Minibinder substitutions against a bacterial phytanoyl-CoA dioxygenase

The target is a bacterial phytanoyl-CoA dioxygenase.

Target sequence: MESSARSFVLNKDQPIDSITEEMIVAFERDGVVMLRDAISPEWIMLAEIGLTRVLADSGVTKHQFFAGEEGEFQETVRNFDNVFEIRRLLFDSPIASIMGRFMRAENVWYYSDEFFIKTSGGNERTPWHQDTPYFPVSGHQLSSVWLSLDALCEEECLEFVVGSHRETLFDGFNPQKPGDPTSGFYNEGLPILPDIQADRDNFPIVSWDVEPGDIILSSPSTIHGGGPTHLGSQRRALAIRAYGDDVVYAERPASRPTVPLTPGLSSHLKPGDPLRSPWYPRLRPVPLAEAYGNEA

Starting binder sequence: MYSLEEVKEIIEDYLEDDVEKIEVYDYGDDDDADIDVEIKGDEIKIRYGNSLFTNSLNKPYVIFNLDPNKAITIYKKD

All structures and outcomes here are computed predictions, unverified by experiment.

The p.Tyr25Leu/p.Tyr27Phe/p.Ala33Arg/p.Phe64Ile variant is predicted to be detrimental. Binder Leu25 and Phe27 still rest on target Pro260 and Pro257, but position 27 loses its backbone hydrogen bond to target Arg256. Binder Arg33 only grazes target Gln176, and Ile64 gives up the phenyl ring's contact with target Thr61. Any of these losses could contribute, and the starting design remains the incumbent.

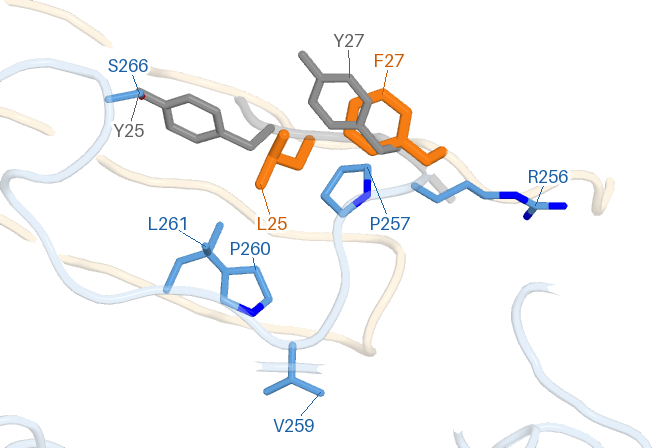
Binder p.Tyr27Phe/p.Tyr25Leu near target Arg256, Pro257 and Pro260, with old side chains gray, new ones orange and target residues blue. In every panel, a dashed line is a polar contact in that particular model; only those that persist from model to model count as bonds in the text.

Under p.Thr54Trp/p.Tyr61Lys, predicted affinity falls sharply. The model cannot place this binder reliably. In the incumbent, Thr54 pairs its backbone with target Lys62, and Tyr61 lies against target Trp279. Replacing a strand-favoring threonine and removing an aromatic contact could each be costly, but their effects cannot be separated here.

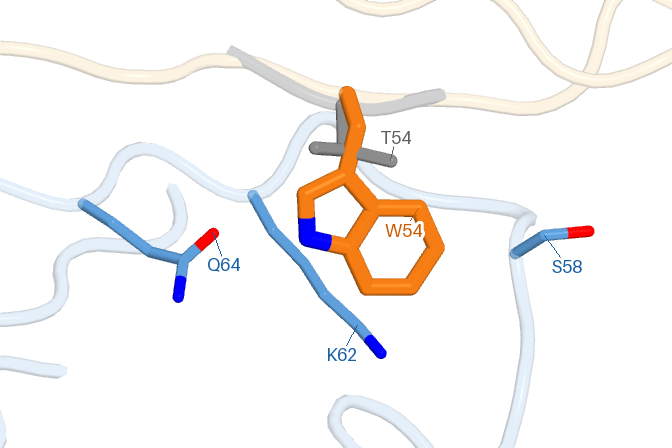
Binder p.Thr54Trp, laid onto the incumbent's pose, near target Ser58, Lys62 and Gln64.

Bottom line on p.Tyr27Gln/p.Ala33Lys/p.Leu52Phe/p.Thr54Asp: much poorer predicted binding. Again no dependable arrangement emerges. Binder positions 27 and 33 are loop contacts, while 52 and 54 belong to the fourth strand and pair with the backbone of target Gln64 and Lys62. Aspartate is a poor strand former and may undermine that pairing, although it is only one of four changes.

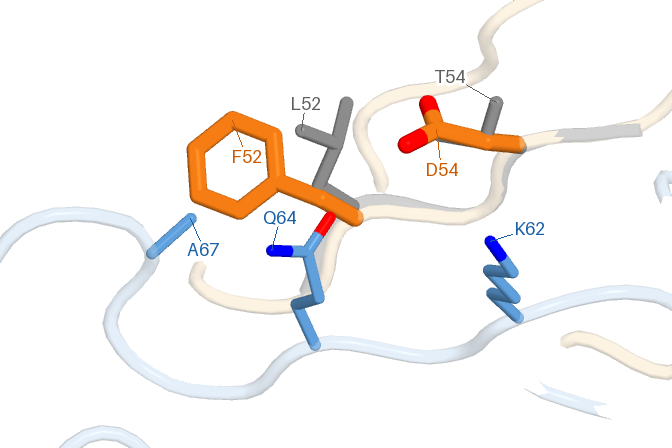
Binder p.Leu52Phe/p.Thr54Asp, laid onto the incumbent's pose, near target Lys62, Gln64 and Ala67.

I'd call p.Asn65Val/p.Pro68Met/p.Ala71Leu a heavy loser for predicted binding. Its placement is too uncertain to read new contacts from. Valine cannot make the side-chain hydrogen bond that binder Asn65 offers the backbone of target Leu261. Methionine replaces a rigid loop proline resting on target Tyr134 and Phe185, and leucine adds bulk where Ala71 has no lasting contact.

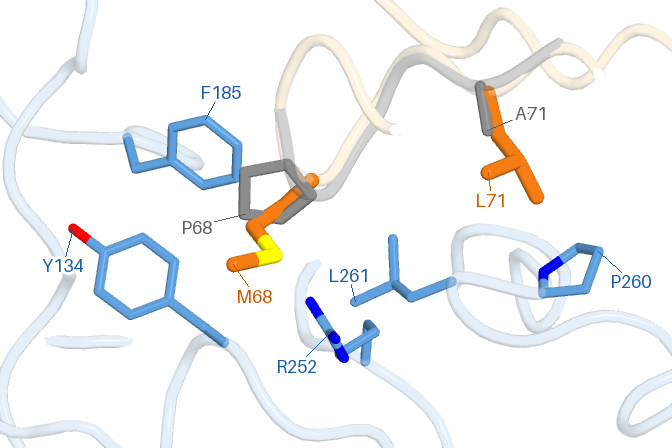
Binder p.Pro68Met/p.Ala71Leu, laid onto the incumbent's pose, near target Tyr134, Phe185 and Leu261.

The p.Asn50Asp/p.Asn65Ser/p.Ala71Leu variant comes out as detrimental in the prediction. Binder Asp50 preserves both the backbone pairing and the packing with target Phe66. The shorter Ser65 loses target Leu261 altogether, and Leu71 finds no partner. This variant and the previous one both remove Asn65 and enlarge Ala71, so either change could be the shared problem.

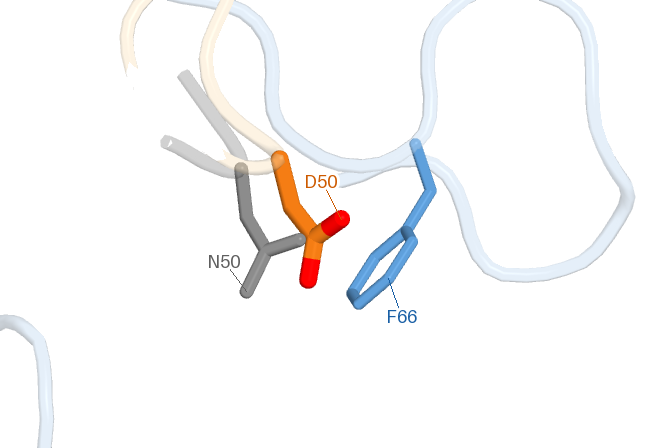
Binder p.Asn50Asp beside target Phe66.

Under p.Val19Tyr/p.Asn55Ser, modelled affinity moves upward. Binder position 19 stays off the interface, and Ser55 keeps the asparagine's hydrogen bond and packing with target Thr61. Elsewhere, binder Tyr25 gains a hydrogen bond to target Ser266 and Tyr61 gains one to target Asp81, while Ile63 loses its backbone bond to target Thr61. The smaller serine may let the strand settle differently. This variant becomes the incumbent.

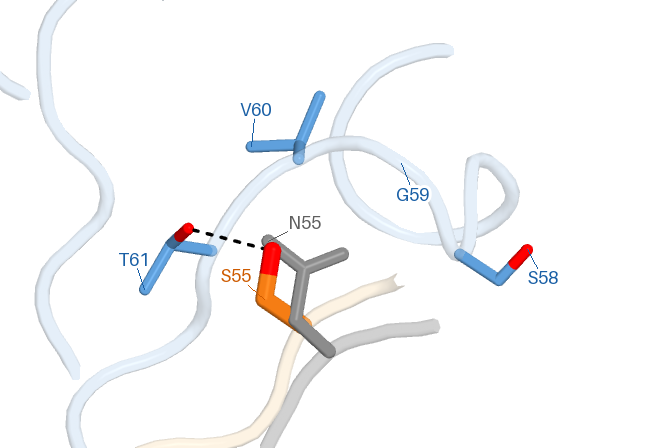
Binder p.Asn55Ser beside target Ser58, Gly59, Val60 and Thr61.

Bottom line on p.Val62Ala/p.Ile63Leu/p.Pro68Gly: improved predicted binding. In the binder's fifth strand, Ala62 drops a marginal contact, and Leu63 trades packing on target Pro263 for the restored backbone bond to target Thr61. Binder Gly68 surrenders most of the proline's contact with target Tyr134, Pro175 and Phe185, but Tyr61 now packs against target Asp81 and Tyr75 against target Trp279. Better seating of the sheet may outweigh the lost loop contacts. All three substitutions are carried forward.

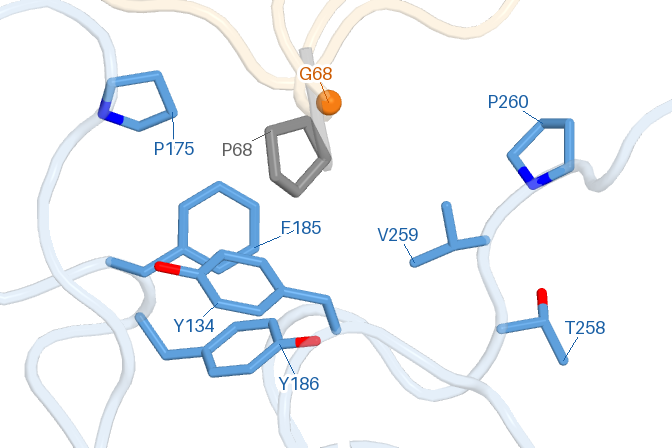
Binder p.Pro68Gly near target Tyr134, Pro175, Phe185 and Val259.

I'd call p.Tyr25Glu/p.Tyr27Gly/p.Leu63Ala/p.Tyr75Phe about neutral for predicted binding. Binder Glu25 leaves target Thr258, Val259 and Pro260 for Pro257, while Gly27 and Ala63 make only glancing contacts. Binder Phe75, however, keeps target Trp279 and adds Pro263, and Asn65 engages target Thr258 and Leu261. These gains may offset the trimmed side chains. The incumbent stays.

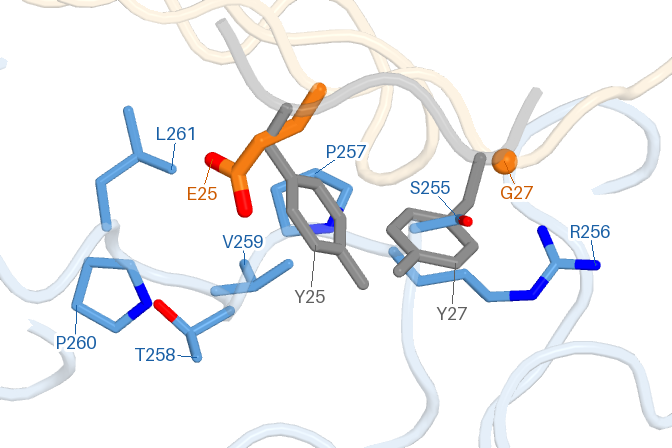
Binder p.Tyr25Glu/p.Tyr27Gly along the target loop from Ser255 to Leu261.

The p.Val7Ala/p.Ser56Asp variant is predicted to be inconsequential. Binder position 7 lies in the helix, out of contact with the target. At binder position 56, in the fourth strand, aspartate retains the backbone pairing with target Ser58 and adds another hydrogen bond to it. That bond brings no clear net gain, perhaps because it competes with water, and neither substitution is adopted.

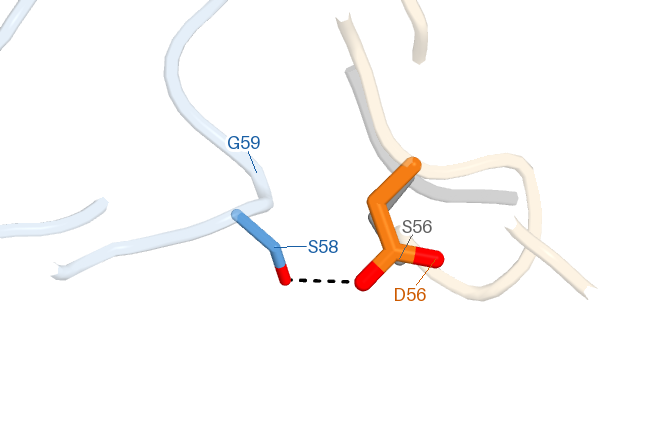
Binder p.Ser56Asp beside target Ser58 and Gly59.

Under p.Thr54Asp/p.Tyr75Leu, computed affinity drops steeply. Binder Asp54 still pairs with target Lys62, and Leu75 still meets target Trp279, but the binder shifts and loses packing on target Phe66, Ala67 and Gln176. Every replacement of Thr54 so far accompanies a large loss, which suggests that its β-branched side chain supports the strand. Losing the ring at position 75 may also matter.

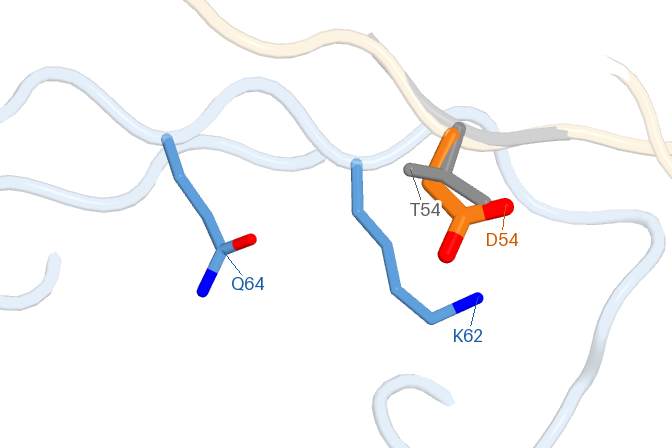
Binder p.Thr54Asp beside target Lys62 and Gln64.

Bottom line on p.Tyr27Phe/p.Leu52Ile: predicted binding essentially unaffected. The binder's ring at position 27 moves from target Arg256 to Pro257. Binder Ile52 keeps its backbone pairing with target Gln64 but no longer reaches Ala67. The Tyr27 hydroxyl and the exact shape of Leu52 therefore seem dispensable here. The incumbent is unchanged.

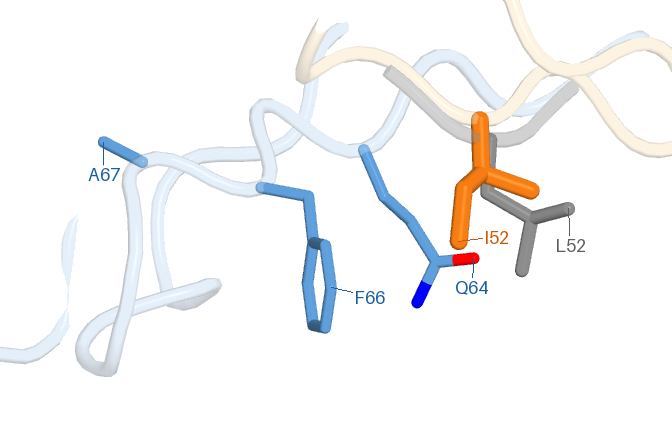
Binder p.Leu52Ile near target Gln64, Phe66 and Ala67.

I'd call p.Phe64Tyr/p.Tyr75Glu a major loser for modelled binding. Binder Tyr64 only brushes target Thr61, where phenylalanine packs, and Glu75 leaves target Trp279 for a faint contact with Ser267. The binder shifts, again losing packing on target Phe66, Ala67 and Gln176. A carboxylate is probably a poor substitute for a ring beside tryptophan, though the added hydroxyl at 64 could share the blame.

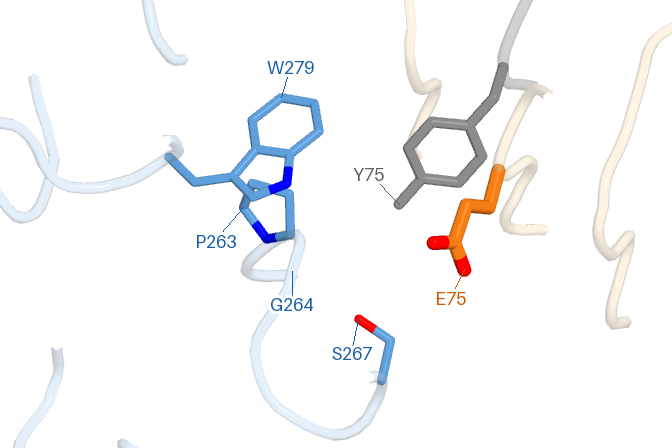
Binder p.Tyr75Glu near target Pro263, Ser267 and Trp279.

The p.Ser51Ala/p.Leu52Val/p.Leu63Phe/p.Tyr75Phe variant is predicted to be strongly detrimental. Binder Ala51 cannot keep the serine's hydrogen bond to target His63, and Val52 falls short of target Ala67. Binder Phe63 packs along target Pro260, Leu261 and Thr262 but loses the backbone bond to Thr61, from which binder Phe53 and Phe64 also withdraw. Binder Phe75 moves from target Trp279 to Pro263. Since p.Tyr75Phe also occurs in a neutral variant, the weakened hold on target Thr61 and His63 is a likelier cause.

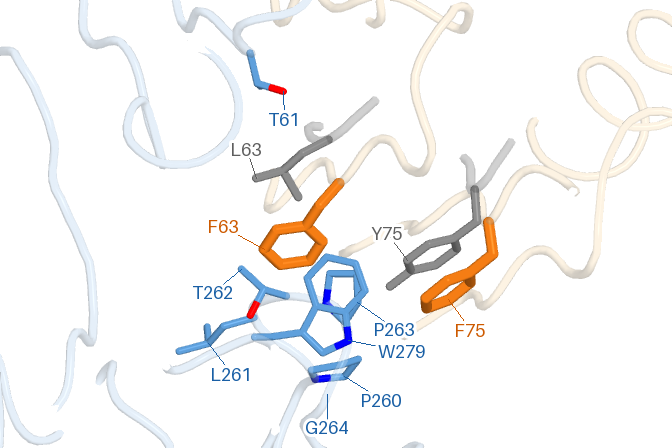
Binder p.Leu63Phe/p.Tyr75Phe near target Thr61, Leu261, Pro263 and Trp279.

Under p.Tyr25Val/p.Tyr61Phe, predicted affinity moves downward. Binder Val25 exchanges contacts with target Thr258, Val259 and Pro260 for Pro257, much as glutamate does in an earlier neutral variant. Binder Phe61 still packs on target Asp81 and Trp279 but has no hydroxyl to bond with Arg78 and Asp81. The missing hydroxyl is the more plausible cause, although it is not tested alone.

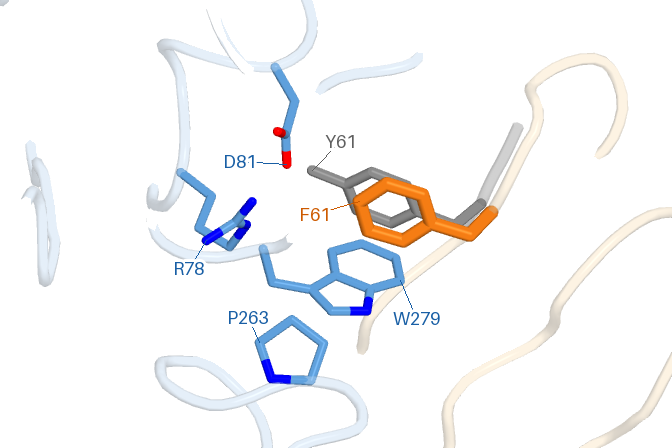
Binder p.Tyr61Phe near target Arg78, Asp81 and Trp279.

Bottom line on p.Ser3Thr/p.Glu5Lys/p.Ser56Asp/p.Leu63Tyr: improved predicted binding. Binder positions 3 and 5 make no steady target contact, and Asp56 repeats the extra bond to target Ser58 seen in a neutral variant. Binder Tyr63 keeps the backbone bond to target Thr61, packs against Val77, Leu261, Thr262 and Pro263, and hydrogen-bonds to the Leu261 backbone. It probably supplies most of the gain, with its hydroxyl perhaps anchoring the ring in a way phenylalanine cannot. This variant becomes the incumbent.

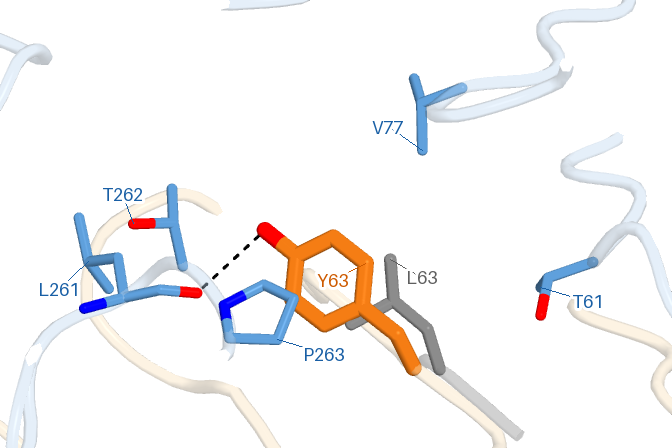
Binder p.Leu63Tyr among target Thr61, Val77, Leu261, Thr262 and Pro263.

That last incumbent is the best design overall, with a confidently modelled interface and far better predicted binding than the start. It carries p.Ser3Thr/p.Glu5Lys/p.Val19Tyr/p.Asn55Ser/p.Ser56Asp/p.Val62Ala/p.Ile63Tyr/p.Pro68Gly.

Final sequence: MYTLKEVKEIIEDYLEDDYEKIEVYDYGDDDDADIDVEIKGDEIKIRYGNSLFTSDLNKPYAYFNLDGNKAITIYKKD

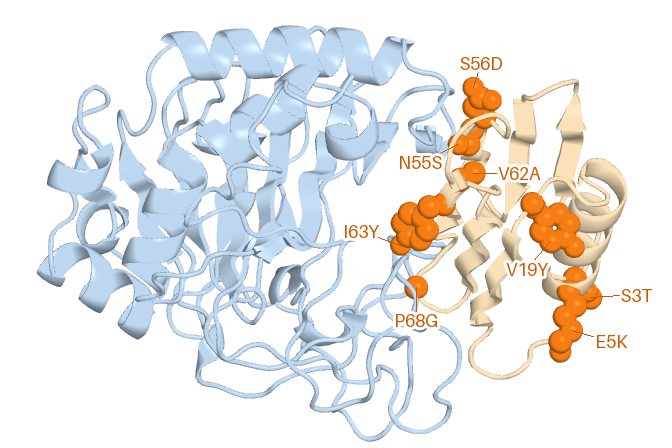
The final complex, with the target pale blue, the binder pale orange and side chains that differ from the start as orange spheres.

The predictions favor a binder that pairs its backbone with the target's Ser58 to Phe66 stretch, through binder positions 50, 52, 54 and 56. Along that edge they favor threonine at 54 and small hydroxyl side chains at 51 and 55, which bond to target His63 and Thr61. Phenylalanines at binder positions 53 and 64 cover target Thr61.

Beside this strand, the predictions favor rings that can also hydrogen-bond: binder Tyr61 against target Arg78, Asp81 and Trp279, Tyr63 between target Val77 and the Leu261 to Pro263 loop, and Tyr75 against target Trp279. Binder position 27 appears tolerant, and glycine is acceptable at 68.

Because substitutions always come in groups, the warnings are inferences. The predictions disfavor aspartate or tryptophan at binder position 54, non-aromatic residues at 75, replacing Phe64, and removing the hydroxyl at 51 or 61. They also disfavor losing Asn65 while enlarging Ala71, and phenylalanine at 63 when its packing comes at the cost of the hold on target Thr61.